Designing a minibinder against Immunity protein 7

The target was Immunity protein 7 from Micromonosporaceae: MDREFLIGAAEPDGKPDLAELVRDLTEVLGFELAELPDQEMFHGGDDTGHAWLKPGWRDPDEPYPSHPYQLDIAYPSGPELPYLNGLFDRLHALGRYRLIMLINGDCVRSTHFPCDEW

The starting binder was: LSNKEWRKIASILKSIVKRYFAKKIKENGGKGAEELRVKMFKVIDIVQDKFLEVKLEVQRLQQ

Predicted complex (target, then binder):
């Protein structure tokens, strides 16, 4: 099972501020994300699951340029879809991100990029 | 291959890596799980980068 979010700034010209994104994800996920030494990668987990935040693919094709960060979710202990939908909704409610939710490589939900174009 | 197909193959490769490390964590009875998760993520990152290189090279050669 492959579960990920592609994350960009809601403003079309913007890239999310990484420190702000890490803080927002900490609040939404409910656990701290620790930076890996010498890497722009953050990871953490608890009983509900584990997460990794990193720069996304440097693919020149949309939607990767407009969603420069990737959040990988692994080992959720509960029902996956309610867990992922809750994360999506809470992140979206902050009002500063554009989001794509991917399950097994398929676009399931997106705030800005139409999943029909995936 | 379409972009959708390339993305699907990449997802399958990541899932294989995730299954391998989940098995290793279980075999160790959870001992060293955090170190194994870090290794898993590093391997996934390498796989994604190499796969993108292959995708872009194939697309360039098809031009």
């Amino acid at each position: 099972m492959d579960r990920e979010f592609l994350i960009g700034a809601a403003e079309p010209d913007g890239k999310p501020d990484l420190a702000e994104l890490v803080r927002d994800l900490t609040e939404v996920l409910g656990f701290e994300l620790a930076e890996l030494p010498d890497q722009e990668m953050f990871h953490g987990g608890d009983d509900t699951g584990h997460a990794w935040l990193k720069p996304g693919w440097r693919d020149p094709d949309e939607p990767y340029p407009s969603h420069p960060y990737q959040l990988d979710i692994a080992y959720p202990s509960g029902p996956e879809l309610p867990y992922l939908n809750g994360l999506f909704d809470r992140l979206h409610a902050l009002g500063r991100y554009r989001l794509i939710m991917l399950i097994n490589g398929d676009c399931v939900r997106s705030t800005h990029f139409p999943c029909d174009e995936w | 291959l379409s972009n959708k197909e390339w993305r699907k193959i990449a997802s399958i490769l990541k899932s294989i890596v995730k299954r391998y490390f989940a098995k290793k964590i279980k075999e160790n009875g959870g001992k060293g799980a955090e170190e194994l998760r870090v290794k898993m993520f590093k391997v996934i990152d390498i796989v994604q980068d190499k796969f993108l290189e292959v995708k872009l090279e194939v697309q360039r050669l098809q031009q």

All structures and binding effects described here came from computation rather than measurement.

The first variant, K8R, was predicted to bind better than the starting design. Binder Lys8 had bonded to the target's Asn104 backbone and Asp106, whereas arginine found no lasting partner. The binder shifted, bringing its Lys4 against target Asp116, Glu117 and Trp118, so the benefit may have been indirect. This became the template, the design on which further mutations were made.

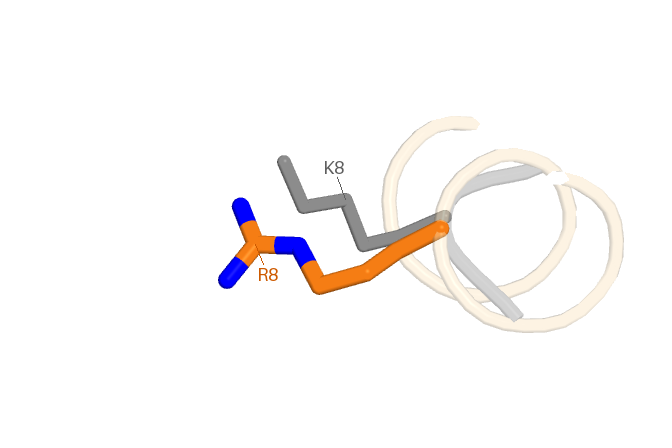
K8R, with the old binder laid onto the new pose, the old side chain gray and the new orange; target residues, otherwise blue, are too distant to appear. The close-ups each come from a single predicted structure, whose polar contacts are dashed; the text counts only contacts that most of the models share.

A10L/S11F was predicted to boost binding and became the template. Leucine kept alanine's contact with target Trp57, while phenylalanine lay against target Asp2, Asn104 and Gly105, where serine had only grazed Gly105. The larger side chains probably buried more surface, though neither was tested alone.

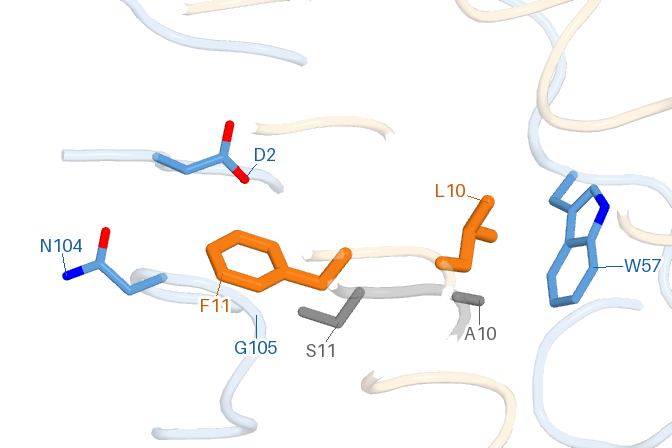
S11F and A10L with target Asp2, Trp57, Asn104 and Gly105.

D49E/L52M/L56I was predicted to bind far worse. Binder position 49 kept its salt bridge to target Arg58, but methionine traded target Asp59 for Arg58, and isoleucine lost hold of target Pro60. These modest changes did not fully explain so large a drop.

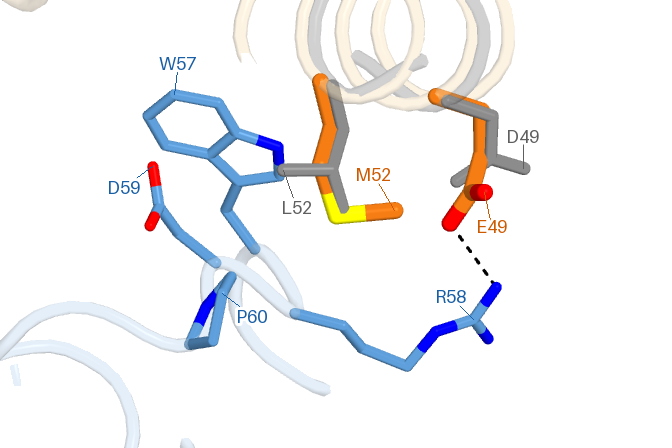
L52M and D49E with target Trp57 through Pro60.

L10G was predicted to diminish binding. Without a side chain, binder position 10 no longer rested on target Trp57, and contacts with target His43 and Pro60 disappeared elsewhere. Glycine's flexibility may also have loosened the first helix.

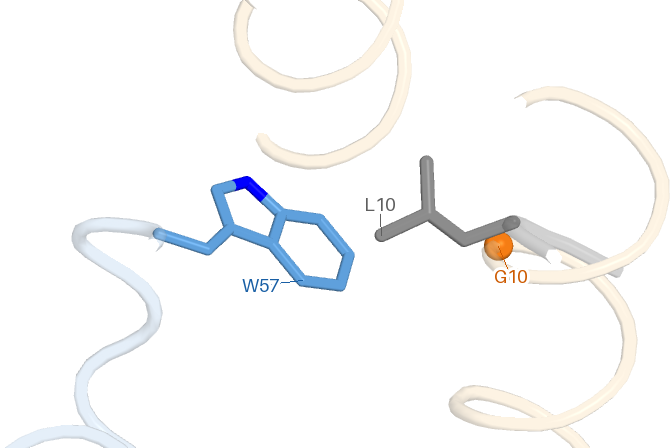
L10G beside target Trp57.

K4Y/R37K left predicted binding about the same, so the template stayed. Tyrosine still touched target Trp118 but hydrogen-bonded to Asp106 instead of the Asp116 backbone, perhaps an even trade. On the binder's second helix, Lys37 leaned on target Trp52 as arginine had.

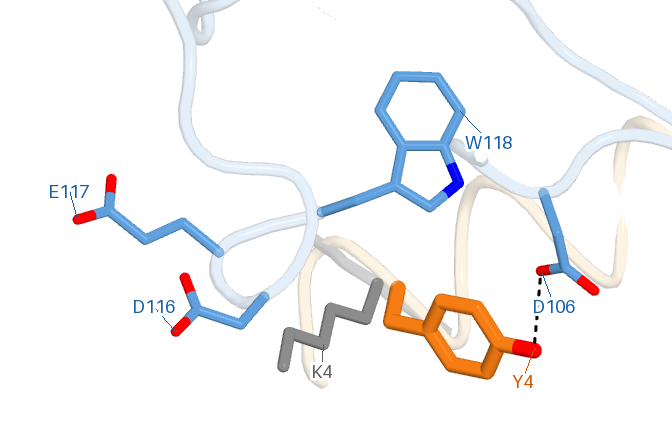
K4Y with target Asp106, Asp116, Glu117 and Trp118.

E34Q/K55F was predicted to diminish binding sharply. In the template, Glu34 hydrogen-bonded to target His43, and Lys55 paired with target Asp59 and Asp61. Phenylalanine could not supply those salt bridges, a plausible cost, but the variant could not be placed reliably enough to read its contacts.

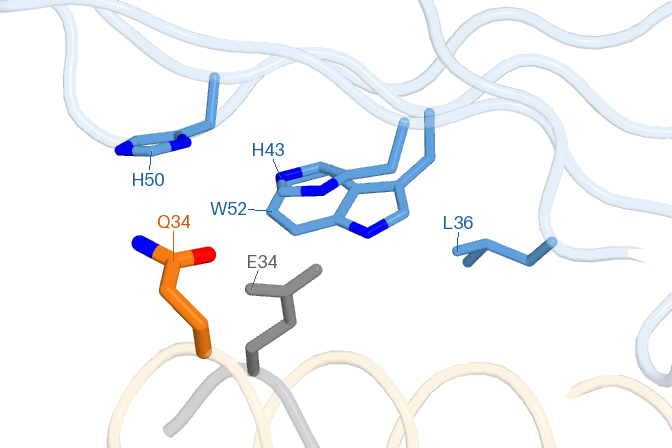
E34Q with target Leu36, His43, His50 and Trp52.

E34D/L52A was also predicted to bind far worse. The shorter aspartate scarcely reached target His43, and alanine kept target Trp57 but lost Asp59. Binder Leu56 came away from target Pro60 too. Either shortened side chain could have been responsible.

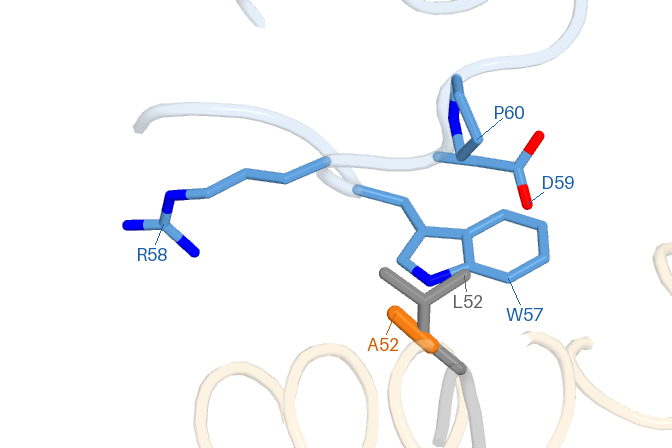
L52A with target Trp57 through Pro60.

For L10Y/L52F/L56V, the prediction was much weaker binding. Both new rings touched target Trp57, and phenylalanine reached target Pro60, which valine no longer held. Binder Lys4 and Arg7 lost their hydrogen bonds to the target's backbone, suggesting that the added bulk may have unseated the first helix.

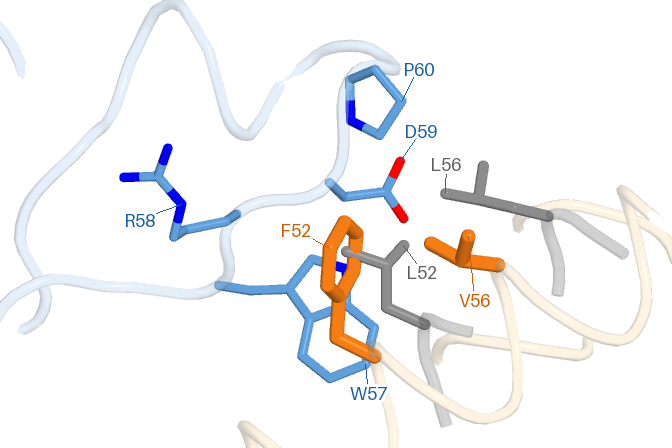
L52F and L56V with target Trp57 through Pro60.

E34L/Q48E/F51L was predicted to bind better and became the template. Binder Leu34 gave up a hydrogen bond to target His43 but nestled against both that ring and Trp52. Binder Glu48 kept glutamine's contacts with target Trp57 and added a salt bridge to target Lys54, while binder Leu51 stayed on that tryptophan. Both the nonpolar packing and the new charge pair may have helped.

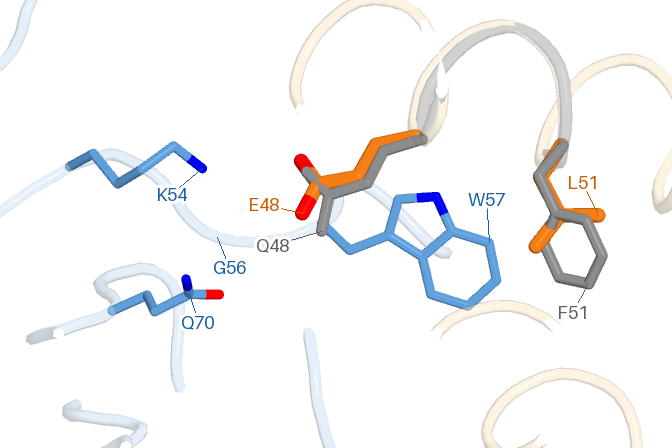
Q48E and F51L with target Lys54, Gly56, Trp57 and Gln70.

K18R/L34A/D45R made little difference to predicted binding and was not kept. Binder Arg18 preserved lysine's salt bridges to target Asp2, Glu4 and Asp72. Alanine only brushed target His43 and Trp52, and binder Arg45 lost aspartate's pairing with target Lys54 and sat near the like-charged target Arg58. The contacts did not explain why this cost so little.

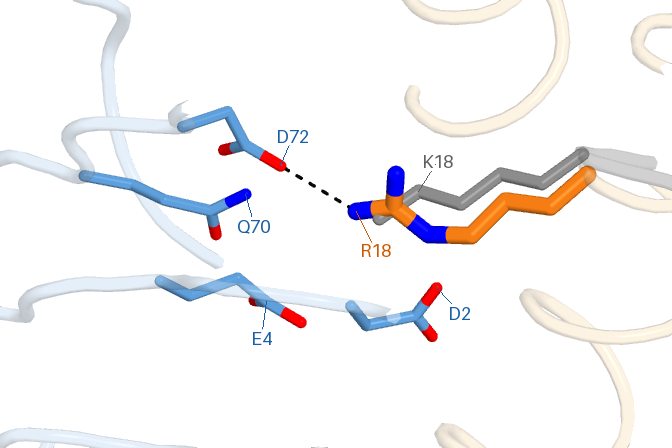
K18R with target Asp2, Glu4, Gln70 and Asp72.

K18E/I25A was predicted to bind about as well as the template, which stayed in place. Reversing the charge erased the salt bridges of binder Lys18, while position 25 had no stable contact before or after. New packing by binder Leu34 and Arg37 around target His50, Ala74 and Tyr75 may have compensated.

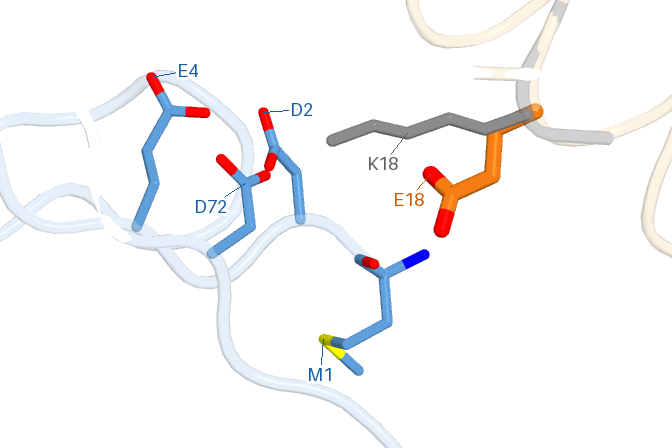
K18E with target Met1, Asp2, Glu4 and Asp72.

With L10K/F11M/F41W, predicted binding again held level, and the template was retained. Each new side chain kept its predecessor's partners, with tryptophan occupying phenylalanine's site among target Met41, Trp52, Lys54 and Asp72. Lysine's long hydrocarbon stem probably stood in for leucine against target Trp57.

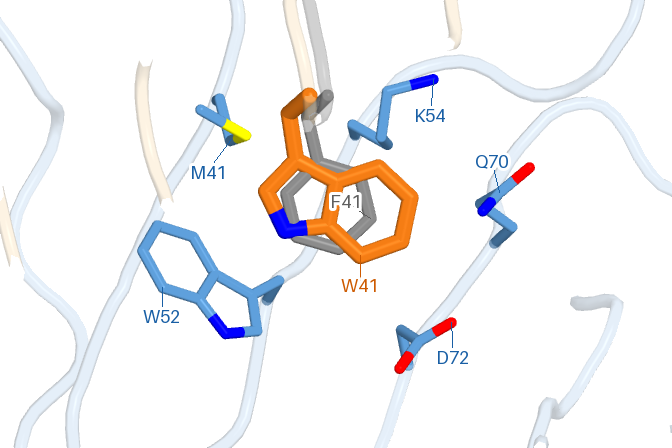
F41W with target Met41, Trp52, Lys54, Gln70 and Asp72.

K4H/L10E/F41Y was predicted to leave binding essentially unchanged and was set aside. Histidine hydrogen-bonded to the target backbone at Trp118 instead of Asp116, and tyrosine added a hydrogen bond to target Asp72. Glutamate still lay on target Trp57, suggesting that packing mattered more than charge at binder position 10.

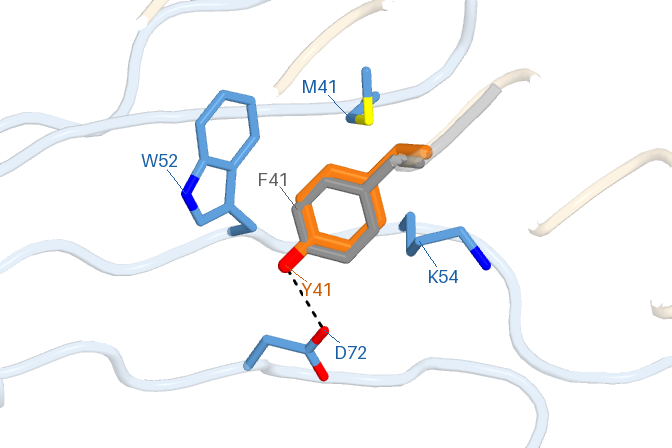
F41Y with target Met41, Trp52, Lys54 and Asp72.

E48Y was predicted to bind much like the template and did not replace it. Tyrosine gave up the salt bridge to target Lys54 but kept the contacts with Trp57, touched Gly56 and hydrogen-bonded to Gln70. The gains apparently balanced the loss.

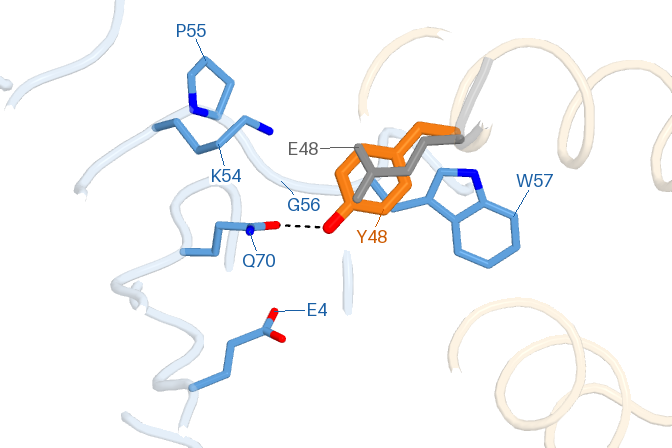
E48Y with target Lys54, Gly56, Trp57 and Gln70.

R37V had no clear effect on predicted binding and was not carried forward. Valine rested on target Trp52 as arginine and lysine had, so a positive charge seemed unnecessary there.

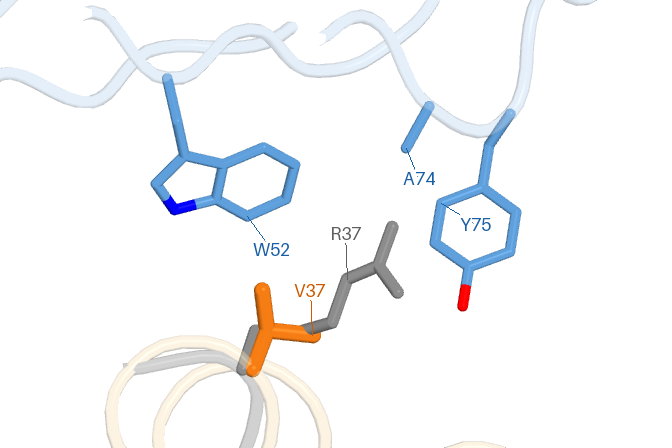
R37V with target Trp52, Ala74 and Tyr75.

R7N/K18M/K55L was predicted to diminish binding greatly. Asparagine hydrogen-bonded to target Tyr64 instead of the Glu117 backbone, and both lysine replacements removed salt bridges. Losing binder Lys18 had been tolerated before, so suspicion fell on position 7 and especially on Lys55, whose link to target Asp59 and Asp61 had also been removed in E34Q/K55F.

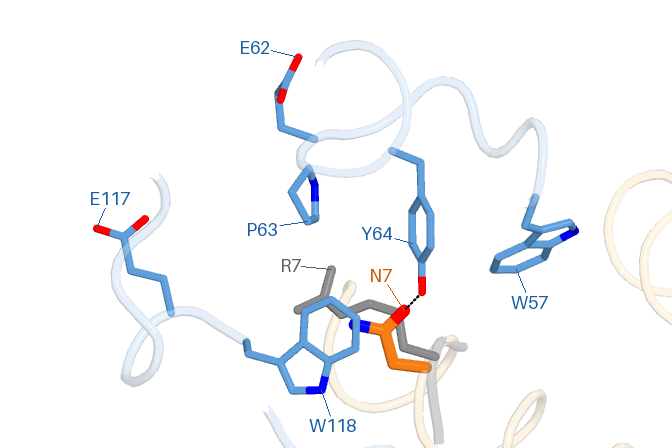
R7N with target Trp57, Tyr64, Glu117 and Trp118.

K18E/L51R was predicted to bind worse. Glutamate sat near the like-charged target Asp2, and arginine exchanged leucine's packing on target Trp57 for a salt bridge to Asp59. Binder Asp45 also lost its pairing with target Lys54. The earlier tolerance of K18E pointed toward L51R, although the combination could have been to blame.

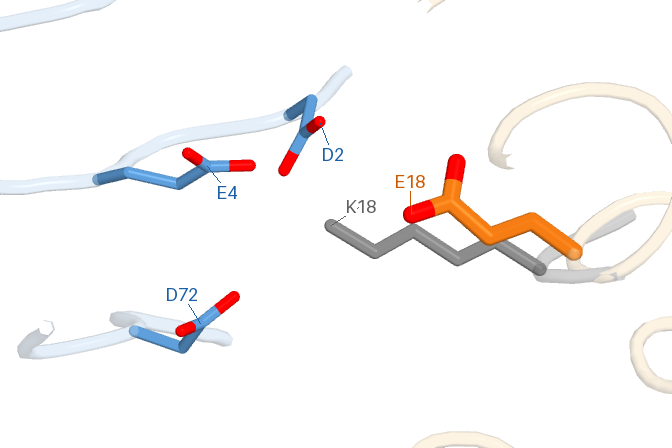
K18E with target Asp2, Glu4 and Asp72.

The best design overall carried K8R/A10L/S11F/E34L/Q48E/F51L and was predicted, with a confidently modelled interface, to bind far better than the start. Its sequence was: LSNKEWRRILFILKSIVKRYFAKKIKENGGKGALELRVKMFKVIDIVEDKLLEVKLEVQRLQQ

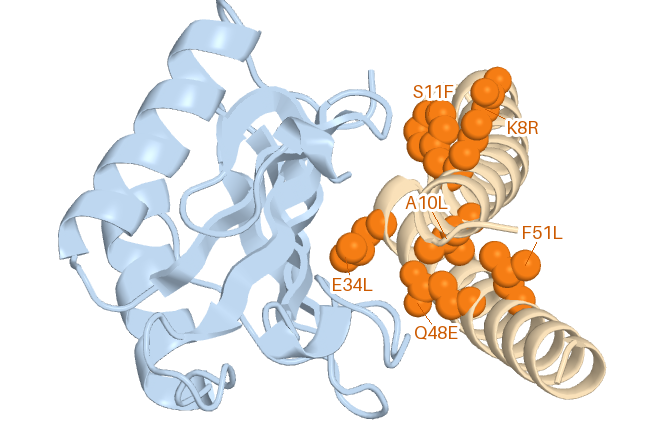
The final complex, with the target pale blue, the binder pale orange and the mutated side chains as orange spheres.

So what did this target want? The predictions favored a binder that surrounded target Trp57, here with Leu10, Glu48, Leu51 and Leu52, and offered Lys55 to the neighboring target Asp59 and Asp61. At binder position 48, glutamate and tyrosine served about equally. Around target Trp52, the favored design placed Leu34 and an aromatic residue at 41, where phenylalanine, tryptophan and tyrosine all fitted, while position 37 needed no charge. On the binder's first helix, it had arginine at 8, a large nonpolar side chain at 11, and Lys4 and Arg7 against the target's C-terminal end. The salt bridges from binder Lys18 and Asp45 appeared dispensable.

The predictions disfavored glycine at binder position 10. They also went against every variant that replaced Leu52 or Leu56, made Lys55 nonpolar, shortened Arg7 or put arginine at 51, although those mutations always came with others and their individual costs remained uncertain.